The target is the sulfur carrier protein ThiS from Lolliginicoccus: MSTTTTIEARVNGEWRAMPRGSTLHDLLGILGLPAKGIAIAARGDIVPADQWDSHTVEAGDAIEIVTAVQGG

The starting design is a helical minibinder of 82 residues: SELERLVKVAIKTVDYLHRTGDEDAFMVIQSLLRMIFGAQGISEEALRRALDLARRVRDGSEEAYRELRSIVVKILERVRAQ

Structure prediction before any mutation:
Amino acid sequence: MSTTTTIEARVNGEWRAMPRGSTLHDLLGILGLPAKGIAIAARGDIVPADQWDSHTVEAGDAIEIVTAVQGG
Amino acid sequence: SELERLVKVAIKTVDYLHRTGDEDAFMVIQSLLRMIFGAQGISEEALRRALDLARRVRDGSEEAYRELRSIVVKILERVRAQ
Repeated sequence: MSTTTTIEARVNGEWRAMPRGSTLHDLLGILGLPAKGIAIAARGDIVPADQWDSHTVEAGDAIEIVTAVQGG
Repeated sequence: SELERLVKVAIKTVDYLHRTGDEDAFMVIQSLLRMIFGAQGISEEALRRALDLARRVRDGSEEAYRELRSIVVKILERVRAQ
């Protein structure tokens, strides 16, 4: 039985709280980002897009999300 | 630093692009190269060369992979020396 409902991970260098059990796919939704034109690195490796639905974010993870469209 | 993080991601993206030919990775590496080269004041000619290398990496060129990776690693060394 879990004693916490949230975890924290570093996303693009900033700490962000999210529900325990969040996947990388869930994280994109939290951030309002599309699934196309994006690369996600977790723990120093690029995670293939077909694994985002099953890749659970763990407390303390370092996650980098880069989009192909440079926003202004 | 934020720039150092972007350069580290760029190296991993080049490796992934080489391994897979992934189209999203190709789009992302182009954006990363533009941001990194712009931040370092590197010439437009050098940027065009790097973008051509990225296209060739996507298409399977081992030579382009080694060349592009070397370029980005050297930028990382430069950024760290700041």

The site on the target combines strand residues, including A39, A41, E64 and V66, with loop residues such as N12, G37, I46, P48 and A68. The binder meets it with helices 1 and 2. All structures and binding effects here are computed, and none is measured. Each variant mutates the working design, the best binder so far, and is compared with it.

What does Y16->D + M27->Y do? It is predicted to impair binding. In helix 1, Y16 rests on the target's I46 and P48, while M27 in helix 2 lies against the target's A68. The variant has no reliable placement, but a short, charged aspartate is probably a poor substitute for a ring on this nonpolar patch.

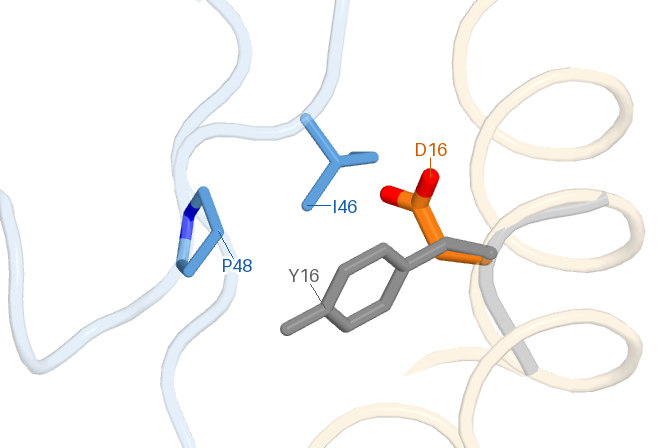
Y16->D is overlaid on the earlier pose near the target's I46 and P48, with the old side chain gray, the new one orange and target residues blue. The close-ups each come from a single predicted structure, whose polar contacts are dashed; the text goes by what most predictions agree on, which may be fewer bonds.

How does V9->L + S31->A + M35->K + I42->L fare? Predicted binding is reduced. Originally V9 touches the target's E64 and S31 its A68, while M35 in helix 2 and I42 in a loop make no lasting contact. Leucine may crowd position 9, but the new arrangement is uncertain and no single mutation can be blamed.

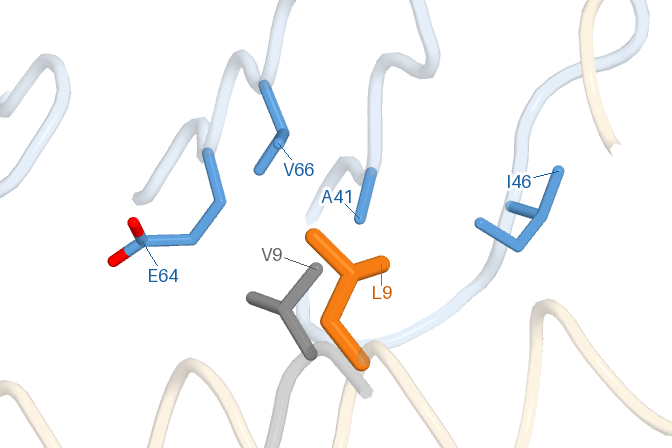
V9->L is shown with the target's A41, I46, E64 and V66.

What happens with K12->N + L32->Q? The pair is computed to be strongly unfavorable. The long K12 side chain lies along the target's G44 and I46, and L32 meets its V66. No dependable complex emerges, plausibly because both mutations offer a polar amide where the target had hydrocarbon to lean on.

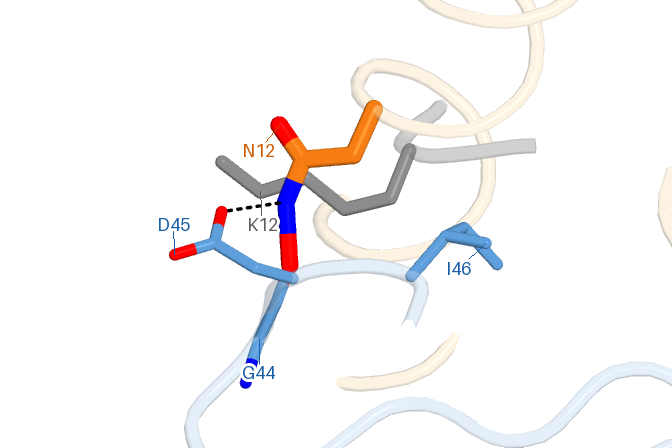
K12->N appears beside the target's G44, D45 and I46.

What is the effect of R5->E + R34->Q? Predicted binding falls sharply. R5, in helix 1, forms a salt bridge with the target's E64 and a hydrogen bond to the backbone of its N12, whereas R34 in helix 2 only grazes the target's Q70. The variant cannot be placed with confidence. Glutamate facing E64 would turn attraction into repulsion, making R5->E the likelier cause.

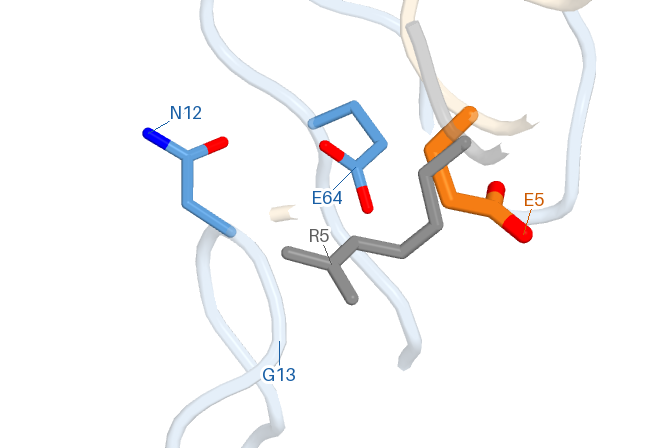
R5->E is drawn with the target's N12, G13 and E64.

How about S31->A + L32->V? This is predicted to impair binding. A31 and V32 keep the old contacts with the target's A68 and V66, respectively. The binder's L6 also reaches V66, and its K12 gains a hydrogen bond to the target's G44 backbone, so the contacts do not explain the decline.

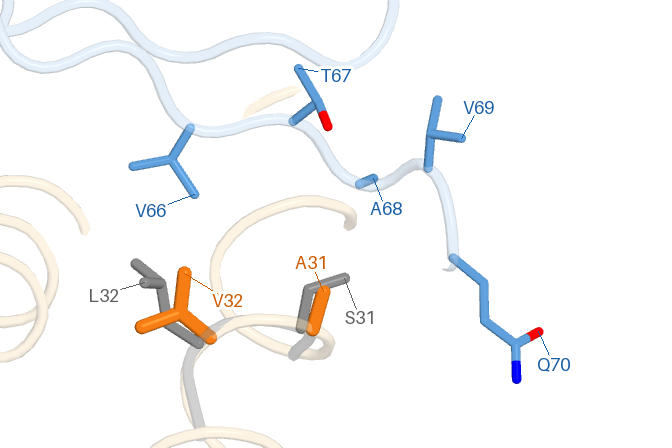
S31->A + L32->V is shown against the target's V66 through Q70.

What comes of Q30->M + L32->F? Predicted binding is improved, and both helix 2 mutations enter the working design. Position 30 has no regular contact before or after, and F32 gives up the contact that leucine makes with the target's V66. Neither explains the gain, though greater nonpolar bulk might affect how the binder's own helices sit.

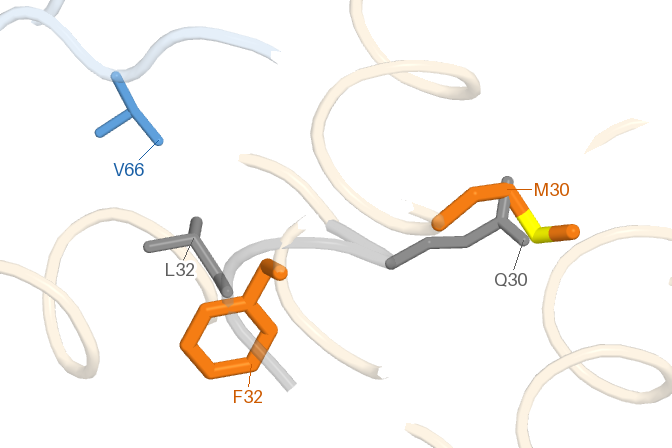
Q30->M + L32->F is shown with the target's V66.

Where does R5->L + M27->N + V28->I + S31->I lead? It is computed to be highly unfavorable. Leucine cannot reproduce R5's salt bridge or side-chain hydrogen bond. In the working design, V28 nestles against the target's I38, A39 and V66, and S31 hydrogen-bonds to its V69 backbone, so isoleucine may be too bulky at either position. M27 has only glancing contacts to lose. With no trustworthy pose, these remain inferences.

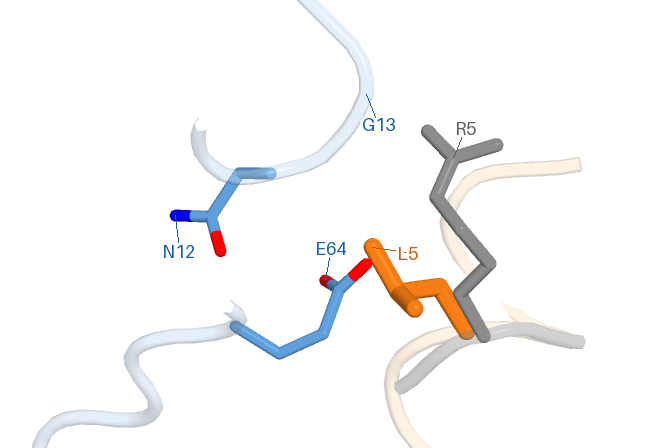
R5->L is superimposed on the earlier pose beside the target's N12, G13 and E64.

What does M27->R + M35->L bring? Predicted binding is greatly reduced, and the complex is poorly defined. M27 only brushes the target's G37 and A68, and M35 has no consistent partner. Arginine adds positive charge near the target's K36, but such sparse contacts do not account for so large a loss.

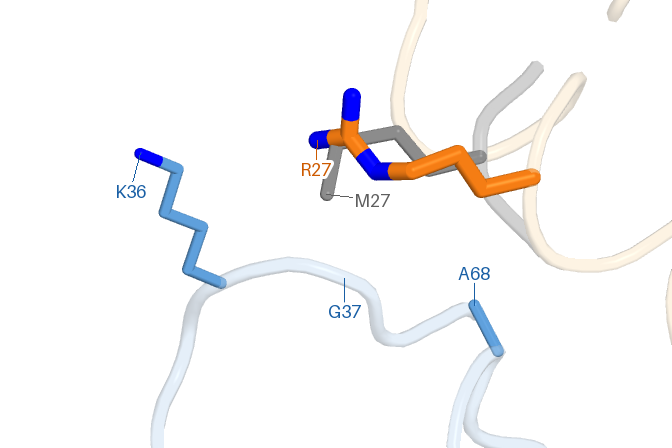
M27->R is drawn near the target's K36, G37 and A68.

How does helix 1 respond to R5->H + L6->M + V9->I + K12->N? The set is predicted to impair binding severely, with no convincing placement. Beforehand, L6 skims the target's V66, V9 sits on its E64 and V66, and K12 lies on its I46. Histidine is shorter than arginine and mostly uncharged, so the salt bridge to E64 is probably forfeited, and asparagine lacks lysine's reach.

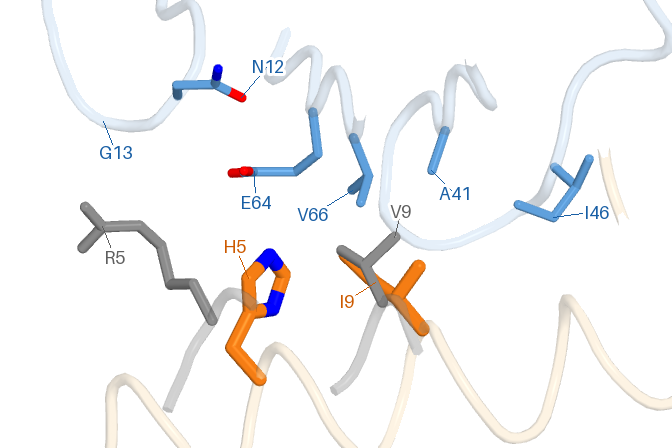
R5->H and V9->I are shown among the target's N12, G13, A41, I46, E64 and V66.

What follows from Y16->W + D24->N? Predicted binding drops steeply. Y16 covers the target's I46 and P48, and D24 in helix 2 hydrogen-bonds to the backbone of its G37. The new geometry is unresolved. Tryptophan may be too large, or neutral asparagine may be a poorer partner for that backbone and the neighboring K36.

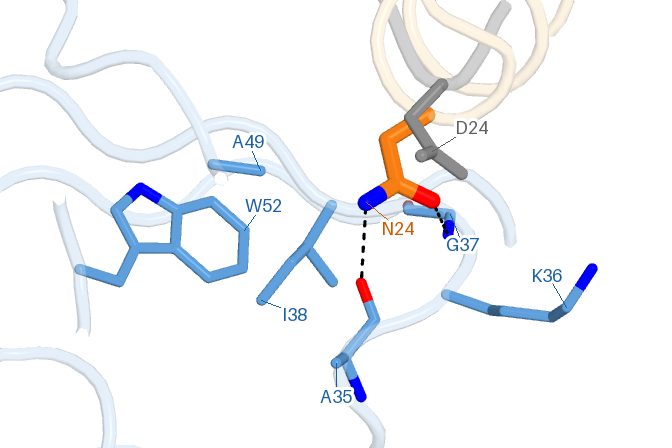
D24->N is shown by the target's A35 through I38, A49 and W52.

What about T13->I + M27->R? The pair is predicted to improve binding and is carried forward. In helix 1, T13 scarcely reaches the target's A39 and I46, but I13 settles against both and against V66. R27 merely grazes the target's A68, and the binder's S31 gains a hydrogen bond to the A68 backbone. Trading a hydroxyl for more hydrocarbon at position 13 is the likely benefit, although it is not tested alone. The gain also shows that R27 can be tolerated.

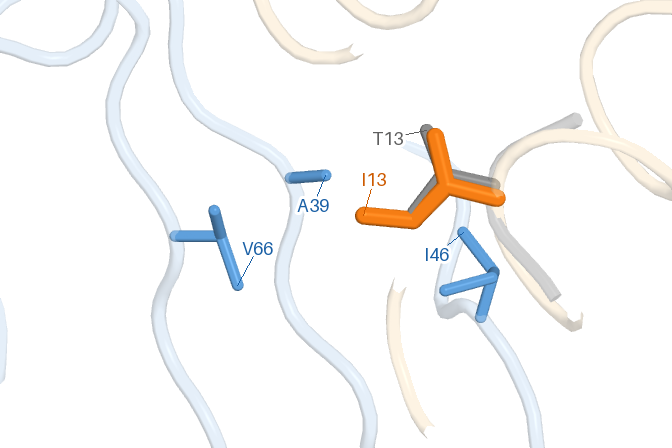
T13->I is drawn with the target's A39, I46 and V66.

How does M35->L + G38->R turn out? It is computed to be very unfavorable. Neither helix 2 position holds a steady contact before or after. Elsewhere, the binder's L6 leaves the target's V66 and its I13 leaves the target's I46, suggesting an indirect shift that loosens the nonpolar fit.

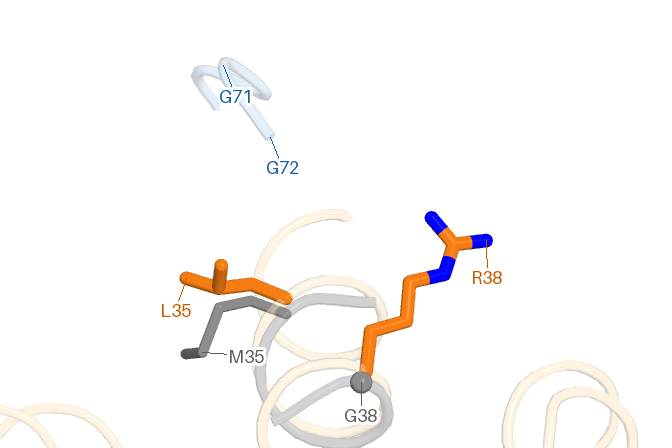
M35->L + G38->R is shown with the target's G71 and G72.

And M35->L + I75->V? Predicted binding is much reduced. L35 picks up the target's Q70, while position 75 in helix 4 stays out of contact. The binder's R5 and F32 gain packing on the target's N12 and V66, respectively, but L6 again loses V66 and I13 loses I46. The added contacts apparently do not compensate.

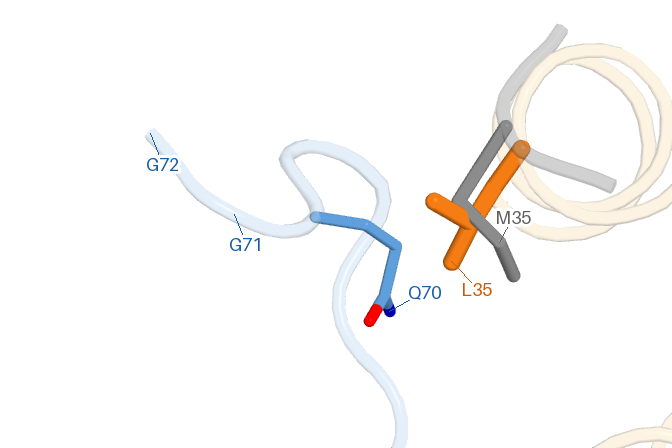
M35->L appears beside the target's Q70, G71 and G72.

What results from Y16->H + D24->E + R27->A + M35->H? The combination is predicted to impair binding heavily, and its position on the target is uncertain. R27 and M35 have little contact to lose. Histidine would give the target's I46 and P48 a smaller, more polar cover, and glutamate may overshoot the G37 backbone that the binder's D24 engages.

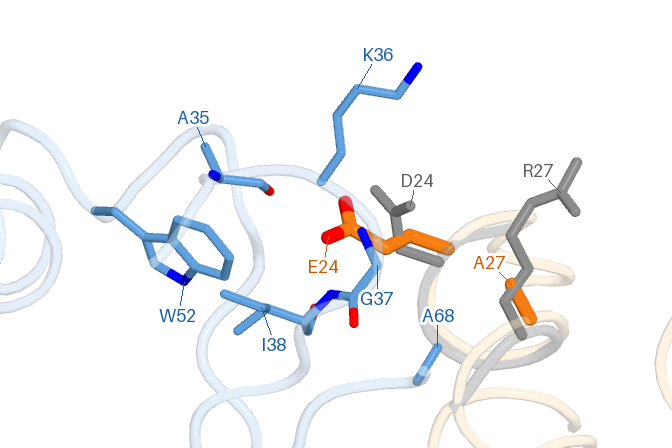
D24->E + R27->A is laid onto the earlier pose near the target's A35 through I38, W52 and A68.

What does L6->K + F32->L + M35->L + E45->R do? It is computed to be favorable and becomes the working design. The restored L32 regains the target's V66, while K6 gives up that contact, as do the binder's V9 and I13. Position 35 and position 45 in helix 3 have no stable partner before or after. K6 and R45 might suit the target's overall negative charge, but no mutation is isolated. M35->L, until now seen only in losing variants, is evidently acceptable in this setting.

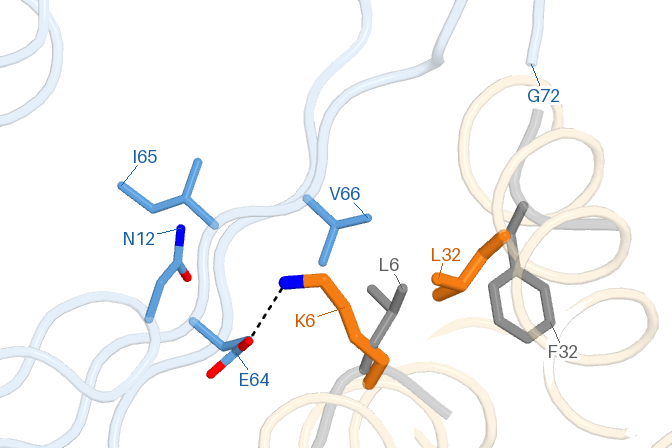
L6->K and F32->L are shown with the target's N12, E64, I65, V66 and G72.

How does K6->G + Y16->K + D24->T + S31->N perform? Predicted binding is far weaker, with no credible pose. K6 has no persistent contact, but glycine tends to destabilize a helix. The other mutations remove the ring on the target's I46 and P48 and alter the side chains that hydrogen-bond to its G37 and V69 backbones, so several causes are plausible.

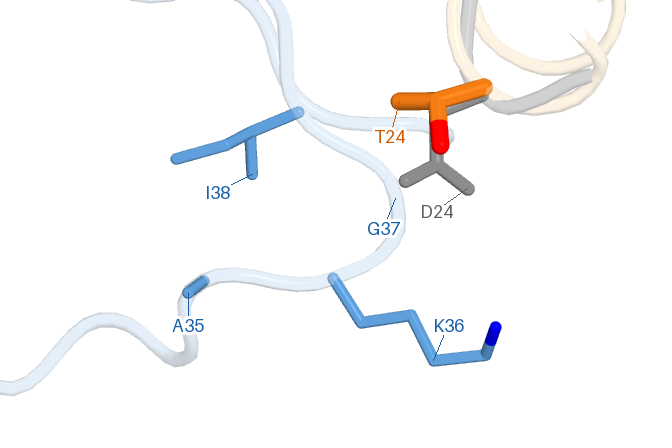
D24->T is overlaid on the earlier pose beside the target's A35 through I38.

The best design overall carries L6->K + T13->I + M27->R + Q30->M + M35->L + E45->R relative to the start. Its modelled interface is confident, and its predicted binding is greatly improved.

Its sequence is: SELERKVKVAIKIVDYLHRTGDEDAFRVIMSLLRLIFGAQGISERALRRALDLARRVRDGSEEAYRELRSIVVKILERVRAQ

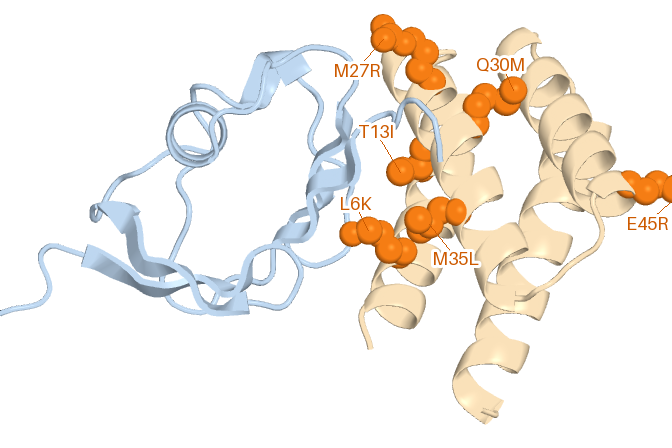
The whole final complex shows the target in pale blue and the binder in pale orange, with side chains that differ from the start as orange spheres.

The predictions favor a nonpolar center held between polar anchors. In the center, the binder's V28 fits the target's I38, A39, V66 and T67, its I13 covers A39 and I46, and its V9 meets A41 and E64. The binder's Y16 and the long stem of K12 also shield the target's I46. Position 32, beside the target's V66, appears to want a large hydrophobic side chain, leucine or phenylalanine.

Around this center, the predictions favor arginine at binder position 5 for the target's E64 and N12 backbone, aspartate at 24 for its G37 backbone, and a small serine at 31 for its V69 backbone. Every variant that replaces R5, V9, K12, Y16, D24, V28 or S31 fares worse, although always alongside other mutations. The computed results argue against an acid facing the target's E64, short polar groups on its nonpolar patches, and resizing the anchors. Binder positions 27 and 35 give mixed outcomes and are best judged together with the mutations that accompany them.